# Two Helices Against a Phenylalanine Patch: A PWI Domain Case Study

An exposed phenylalanine is the most distinctive feature of this site. Its aromatic ring offers a binder a broad greasy surface, with methionines close by and acidic residues further along. The target is a PWI domain-containing protein from Pleosporales, and the binder is a 78-residue minibinder. Every structure and every binding effect described here is inferred by computation; none has been observed in an experiment.

Target sequence: MAMTKASKYPPEFGQKVDRDKVNIDLMKKWIAGKIEAIMEKDDDIVIDMCYNMLDVKEPDIAGIYDMLEGFLGRAACTKFCKELWNLMLSAQNSPIGVPKELLEAKKLQLQQEQGRHSNDARGLRLTRFAGIQGRRRQSPPTGQGTTRHG

Starting binder sequence: SINEEEEEKIANIKRLIKKAKRLIKKYEEKLRNVKKSPNGDSEEGRKEIAKAERMLRLLRKYLRKLKRELEEIEKDSQ

The two are predicted to dock like this:
């Protein structure tokens, strides 16, 4: 368990991540996209194995590396795991659990709470029902789940 | 050609089967070691056992999927 001096892993793997400080759902979406791209096939079980190893309070990135290496190949696995861990380290130091690299999408969400940004982003007109942004708390006309206000 | 593509698929699936089998052996050994430990009954030990068992279920499912895919390719080539 203790970190050894002669690590075959990048040095950042020695830093701890508290999963509770990270938006894990966002990370899972990122993981799925990256693994599918690397393997060039729909390998939901390999993705689920990665999710299983993240489903603890202090994930073991070295263990994730060892598990994925044979499926992704050494070079791709090293690159993926370095990106993953740096994102998680960034996320846990963020006030909202989102890596700074992905913060732009979250800032867009926060701007939606002010009611201005979603109006500009769509072809929907600007009426309360037909495009005008209302003071409606659970605004219905967004491009996804509908009435998301919070 | 089609035969070369099919041979590459078969080789890749066999490689993944070998990797999955190796990982299964690794997690089975990990499970045995935790159960032999004096702390195997602790909260930490119980969590380690649950994690390893979940990984084994996923790996065995993946191995079964890979074997089925290999069988399908070999059946289609008759």
């Amino acid at each position: 368990m203790a970190m050894t001096k002669a690590s075959k892993y990048p040095p950042e793997f020695g830093q701890k991540v508290d999963r509770d400080k990270v938006n894990i759902d966002l990370m899972k979406k990122w993981i799925a996209g990256k693994i599918e791209a690397i393997m060039e096939k729909d390998d939901d079980i390999v993705i689920d194995m990665c999710y299983n190893m993240l489903d603890v309070k202090e994930p073991d990135i070295a263990g994730i590396y060892d598990m994925l290496e044979g499926f992704l190949g050494r070079a791709a696995c090293t690159k993926f795991c370095k990106e993953l861990w740096n994102l998680m380290l960034s996320a846990q130091n963020s006030p909202i659990g989102v890596p700074k690299e992905l913060l732009e999408a979250k800032k867009l969400q926060l701007q939606q709470e002010q009611g201005r940004h979603s109006n500009d982003a769509r072809g929907l007109r600007l009426t309360r029902f037909a495009g005008i942004q209302g003071r409606r708390r659970q605004s219905p006309p967004t491009g996804q789940g509908t009435t998301r206000h919070g | 050609s089609i035969n070369e593509e099919e041979e590459e698929k078969i080789a890749n699936i066999k490689r993944l089967i070998k990797k999955a089998k190796r990982l299964i052996k690794k997690y089975e050994e990990k499970l045995r070691n935790v159960k032999k430990s004096p702390n195997g009954d602790s909260e930490e030990g119980r969590k380690e056992i649950a994690k390893a068992e979940r990984m084994l279920r996923l790996l065995r499912k993946y191995l079964r999927k890979l074997k089925r895919e290999l069988e399908e390719i070999e059946k289609d080539s008759q």

The phenylalanine is target F71. In the starting model, binder helix 1 reaches it with L16, K19 and L23, while R15 hydrogen-bonds to the backbone of target G70. Binder helix 2 brings Y62 to F71 and also covers target M49, N52 and M53 with M55, L58 and L59. Each candidate below is compared with the baseline, the best design so far.

## 1. K51->L

Binder K51 sits on helix 2, where its side chain lies against target V56. The mutation swaps a long, charged residue for a compact, greasy one.

Computed binding goes up sharply, and L51 enters the baseline. The new leucine rests against target N52 instead of V56, and neighbouring M55 now reaches target M67. A likely reason is that leucine, unlike lysine, has no charge to keep in water, though these few contacts hardly account for so large a gain.

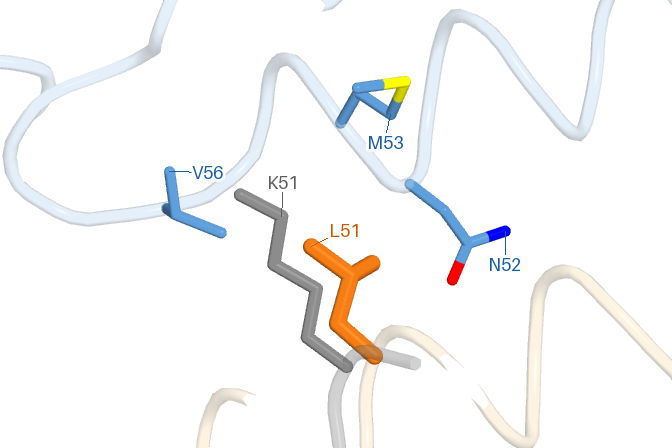
Close-up of K51->L, with the old side chain in gray, the new one in orange and target residues N52, M53 and V56 in blue. In every panel, a dashed line is a polar contact in that particular model; the text counts only contacts that most of the models share.

## 2. Y62->R

Binder Y62, on helix 2, hydrogen-bonds with target D43 and lies against D43, I45, V46 and F71. Arginine keeps the length and adds a positive charge that could pair with the acidic D43.

Down goes computed binding, by a wide margin, so Y62 stays. R62 does form the salt bridge with D43 and still touches the same four target residues, but the salt bridge between binder E69 and target K41 disappears. The loss of the aromatic ring is the probable cost, one that the new charge pair does not repay.

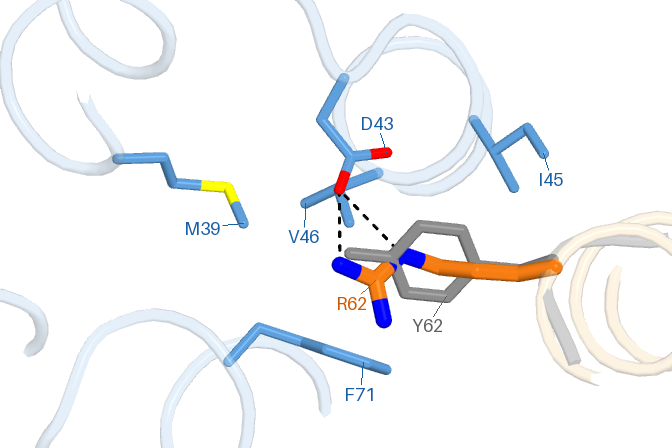
Close-up of Y62->R with target residues M39, D43, I45, V46 and F71.

## 3. L58->F + K65->R

Both residues are on helix 2. Binder L58 nestles against target I45, D48 and M49, while binder K65 makes a salt bridge with target D43. One mutation enlarges a greasy side chain; the other keeps the positive charge.

The candidate falls far below the baseline in computed binding, and neither mutation is kept. The model gives no reliable placement for the altered side chains, so there are no new contacts to read. The bulk of phenylalanine is a plausible culprit, but this pair cannot separate the two changes.

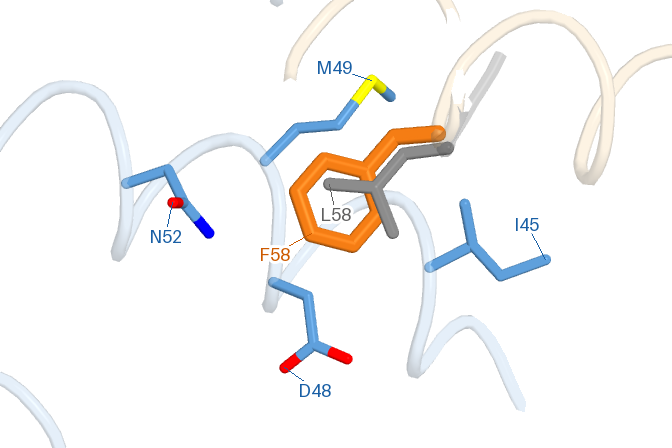
Close-up of L58->F with target residues I45, D48, M49 and N52.

## 4. R54->A + Y62->G

Binder R54 hydrogen-bonds with target N52, and Y62 holds its place beside D43, I45, V46 and F71. Both mutations cut the side chain back, and glycine removes it altogether.

With both in place, computed binding drops steeply, and the baseline is unchanged. No dependable pose emerges. Losing the tyrosine ring probably matters, in keeping with the arginine result at 62, but the share owed to R54->A remains unknown.

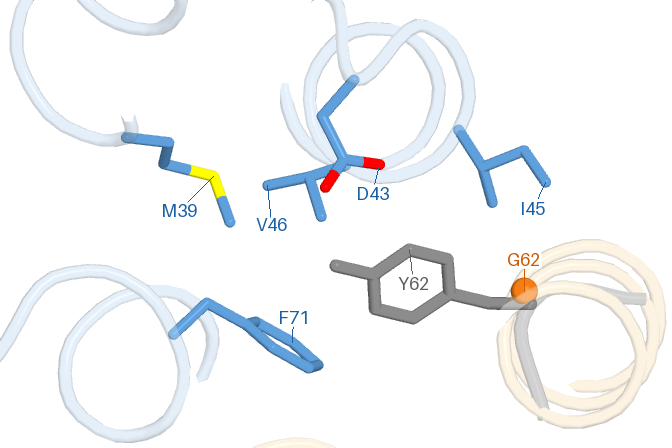
Close-up of Y62->G, laid onto the earlier design's pose, with target residues M39, D43, I45, V46 and F71.

## 5. R32->E

Binder R32 is on helix 1 and has no lasting contact with the target. The mutation reverses its charge.

Computed binding holds steady, and the baseline keeps R32. E32 makes no lasting contact either, although binder K19 now hydrogen-bonds to the backbone of target D66. Position 32 probably lies too far from the target for its charge to matter much.

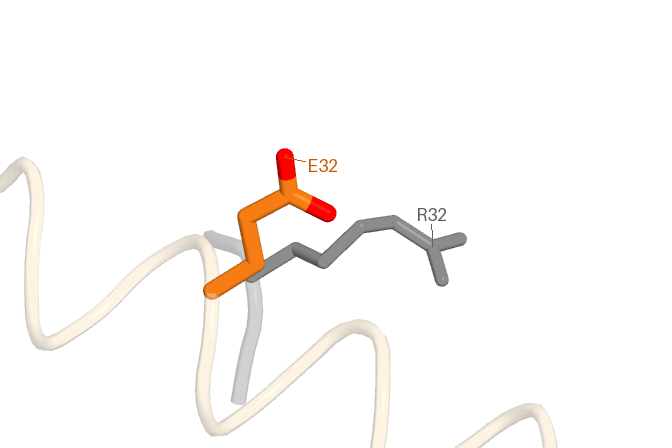
Close-up of R32->E, where no target residue is close enough to be drawn.

## 6. R54->T + L59->N

On helix 2, binder R54 hydrogen-bonds with target N52, and binder L59 rests on target M49. The mutations shorten the first residue and make the second polar.

For this pair, computed binding goes up clearly, and both mutations join the baseline. T54 still touches N52 and N59 still touches M49. Elsewhere, binder K19 gains a hydrogen bond to the backbone of D66, and Y62 now reaches M49. The smaller threonine may simply sit more easily beside N52, but the two mutations' effects cannot be told apart.

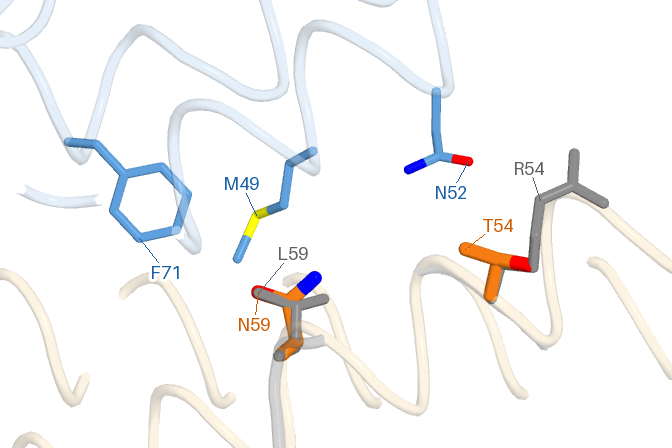
Close-up of R54->T + L59->N with target residues M49, N52 and F71.

## 7. L58->F

Here the leucine-to-phenylalanine change at 58 is made alone. In the current baseline, binder L58 lies against target D48 and M49.

Computed binding goes down heavily, and L58 remains. Again the model cannot place the mutant with confidence. Because nothing else changes, the penalty belongs to this mutation, most likely because the larger ring does not fit where leucine does.

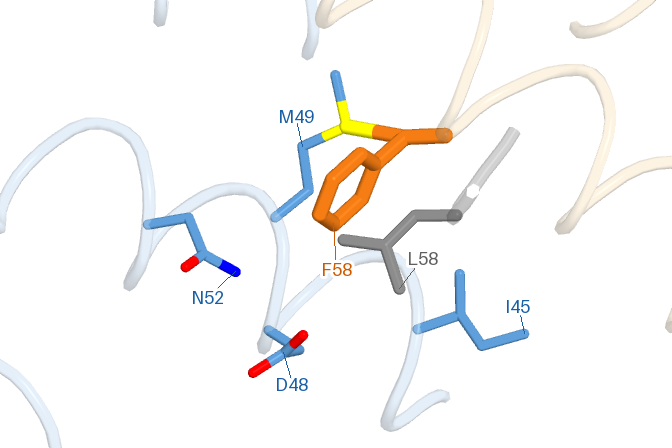
Close-up of L58->F with target residues I45, D48, M49 and N52.

## 8. A20->Q + Y62->Q

Binder A20, on helix 1, only grazes target F71. Binder Y62 hydrogen-bonds with D43 and covers D43, I45, V46, M49 and F71. Glutamine lengthens the first side chain and replaces the aromatic ring of the second with a polar amide.

A large fall in computed binding follows, leaving the baseline as it was. Q62 keeps the hydrogen bond with D43 but touches only I45 and F71. Q20 now meets F71 squarely, while binder K19 and L23 lose their hold on it. Greasy cover around the phenylalanine seems to have been traded for polar groups, though the pair does not show which mutation costs more.

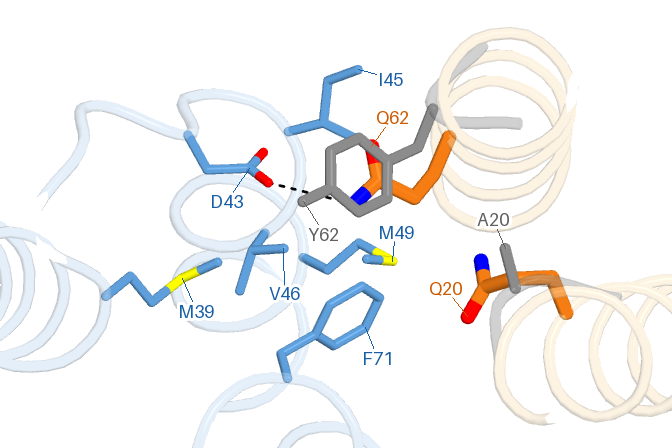
Close-up of A20->Q + Y62->Q with target residues M39, D43, I45, V46, M49 and F71.

## 9. M55->F

Binder M55, on helix 2, sits among three target methionines: M49, M53 and M67. Phenylalanine is also greasy, but it is a stiff ring rather than a flexible chain.

This candidate lands far below the baseline in computed binding, so M55 stays. No trustworthy pose is available. The rigid ring probably cannot adapt to this spot as methionine does.

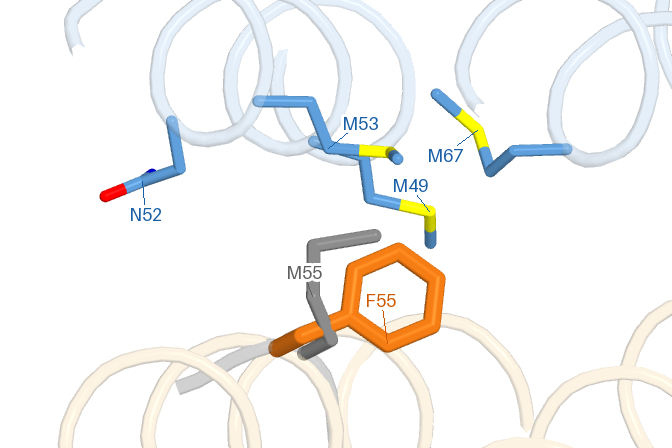
Close-up of M55->F, laid onto the earlier design's pose, with target residues M49, N52, M53 and M67.

## 10. Y27->L + L51->Y

Binder Y27, on helix 1, lightly brushes target M53. Binder L51, on helix 2, rests against target N52. The pair removes one aromatic ring and adds another.

Computed binding goes down by a large amount, and neither mutation is carried forward. The model is unsure where the new side chains go. Tyrosine's extra bulk at 51 may be a problem, but the loss of Y27 could contribute equally.

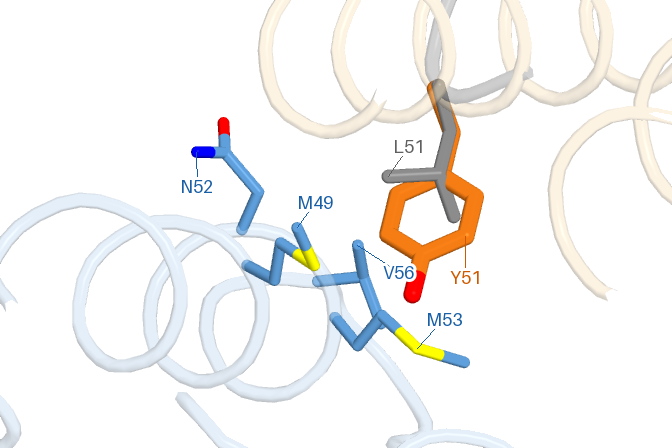
Close-up of L51->Y, laid onto the earlier design's pose, with target residues M49, N52, M53 and V56.

## 11. L23->Y + M55->S

Binder L23, on helix 1, touches target M67 and F71; binder M55 touches M49, M53 and M67. The first mutation adds a ring with a hydroxyl, and the second leaves a short polar stub.

Once more the computed loss is large, and the baseline stands. There is no secure pose to interpret. Serine offers the target methionines much less greasy surface, a likely part of the cost, but the tyrosine may also be to blame.

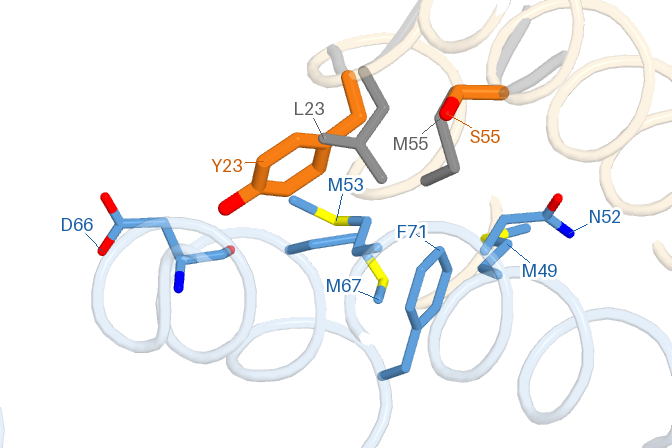
Close-up of L23->Y + M55->S with target residues M49, N52, M53, D66, M67 and F71, the variant laid onto the earlier design's pose.

## 12. L58->Y

Binder L58, against target D48 and M49, now becomes tyrosine, an aromatic residue with a polar tip.

Computed binding goes down severely, and the leucine is retained. The mutant has no well-defined placement. As with phenylalanine at 58, the size of the ring is the simplest explanation, and a hydroxyl does not rescue it.

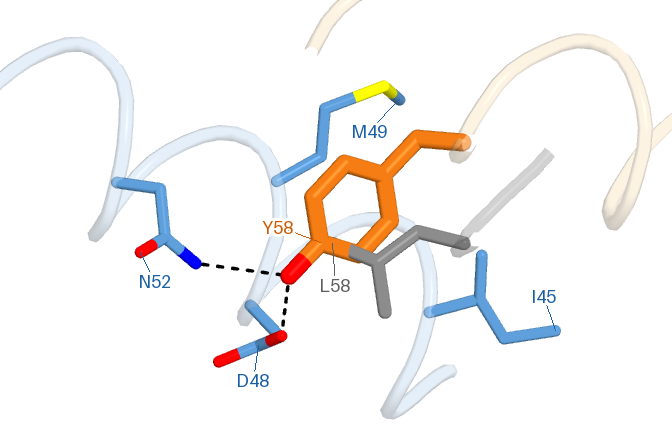
Close-up of L58->Y with target residues I45, D48, M49 and N52.

## 13. L23->F + K26->R

Binder L23 lies against target M67 and F71, and binder K26 just reaches target D66. Both are on helix 1. The mutations add an aromatic ring and keep a positive charge.

Computed binding goes down, by a moderate amount, and the baseline does not change. F23 still touches M67 and F71, but R26 has no lasting contact and binder K19 loses its hydrogen bond to the backbone of D66. The larger ring may fit less comfortably, though the two mutations remain entangled.

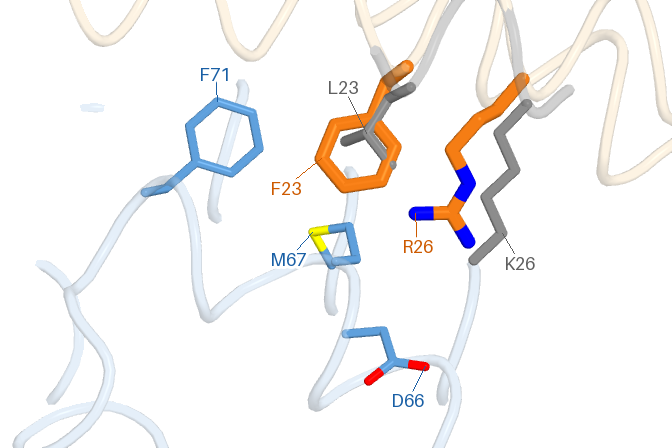
Close-up of L23->F + K26->R with target residues D66, M67 and F71.

## 14. K19->A + L23->M

Binder K19 hydrogen-bonds to the backbone of target D66 and lies along G70 and F71. Binder L23 touches M67 and F71. Alanine removes length and charge, while methionine stays greasy and gains flexibility.

Together they raise computed binding clearly, and both enter the baseline. A19 still touches G70 and F71, M23 keeps both of its partners, and binder A20 now settles on F71. The hydrogen bond to D66 is gone. Taking a charge away from a greasy surface may help, but the gain belongs to the pair.

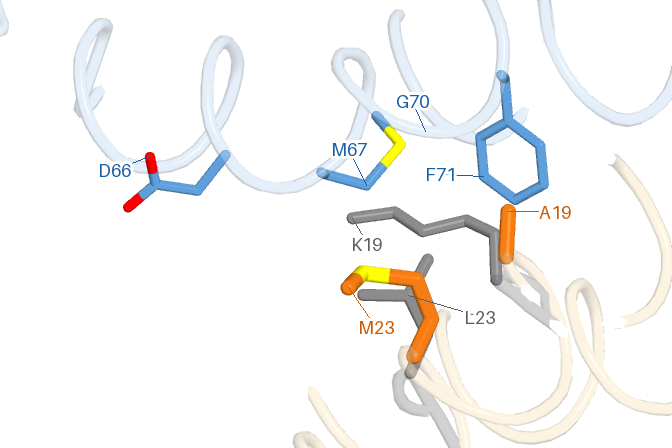
Close-up of K19->A + L23->M with target residues D66, M67, G70 and F71.

## 15. K26->E + N59->H

Binder K26 only skims target D66, and binder N59 rests on target M49. The mutations reverse a charge and introduce an aromatic ring.

There is essentially no change in computed binding, and the baseline keeps K26 and N59. H59 reaches M67 and F71 as well as M49, and binder Y27 now touches M67, while E26 has no steady partner. The added contacts bring no visible benefit; a cost from placing a negative charge near D66 could be hiding one.

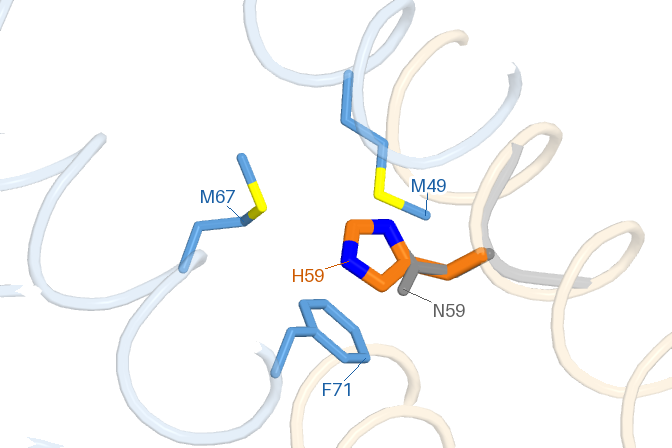
Close-up of N59->H with target residues M49, M67 and F71.

## 16. T54->Q + E69->D

Binder T54 rests against target N52, and binder E69 forms a salt bridge with target K41. Glutamine is longer than threonine; aspartate keeps the charge of glutamate on a shorter chain.

Computed binding stays level, and neither mutation is adopted. Q54 hardly meets N52, and D69 loses its lasting contact with K41, perhaps because it is shorter. The contacts do not explain why these losses leave the prediction unmoved.

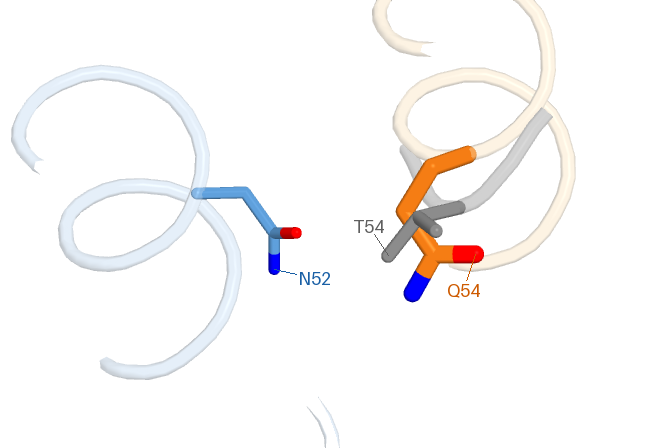
Close-up of T54->Q with target residue N52.

## The final design

The best design overall is the candidate from section 14, which carries K19->A, L23->M, K51->L, R54->T and L59->N. Its computed binding is far above that of the starting design, and its predicted interface is confident.

Final binder sequence: SINEEEEEKIANIKRLIKAAKRMIKKYEEKLRNVKKSPNGDSEEGRKEIALAETMLRLNRKYLRKLKRELEEIEKDSQ

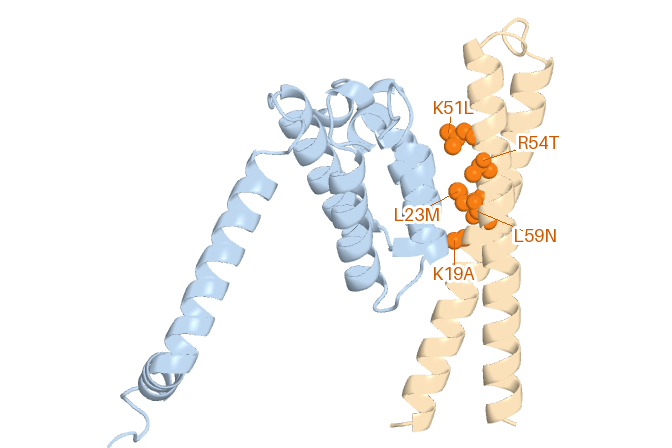
The whole final complex, with the target in pale blue, the binder in pale orange and the side chains that differ from the start as orange spheres.

## What this target wants from a binder

The predictions favor a greasy, closely fitted surface around target F71 and the methionines M49, M53 and M67, with polar contacts at its edge.

Position 62 wants tyrosine. Arginine alone is heavily penalized despite its salt bridge with D43, and glycine and glutamine fail in combinations. Position 58 wants leucine, since phenylalanine and tyrosine each fail alone. Position 55 wants methionine: phenylalanine fails alone, and serine fails alongside another mutation.

At 51, leucine is clearly favored over lysine, while tyrosine is doubtful because it was tried only with Y27->L. At 23, a flexible greasy residue looks best. Methionine does well together with alanine at 19, whereas phenylalanine and tyrosine appear only in losing pairs.

Positions 54 and 59 accept small or polar residues, and position 32 tolerates a reversed charge. R15, which hydrogen-bonds to the target backbone near F71, and L16, which touches F71, are never varied, so their importance is untested.

What to avoid is extra bulk at 58 and 55, and giving up the ring at 62 for a charge. A new contact or salt bridge is not, by itself, a sign of stronger predicted binding.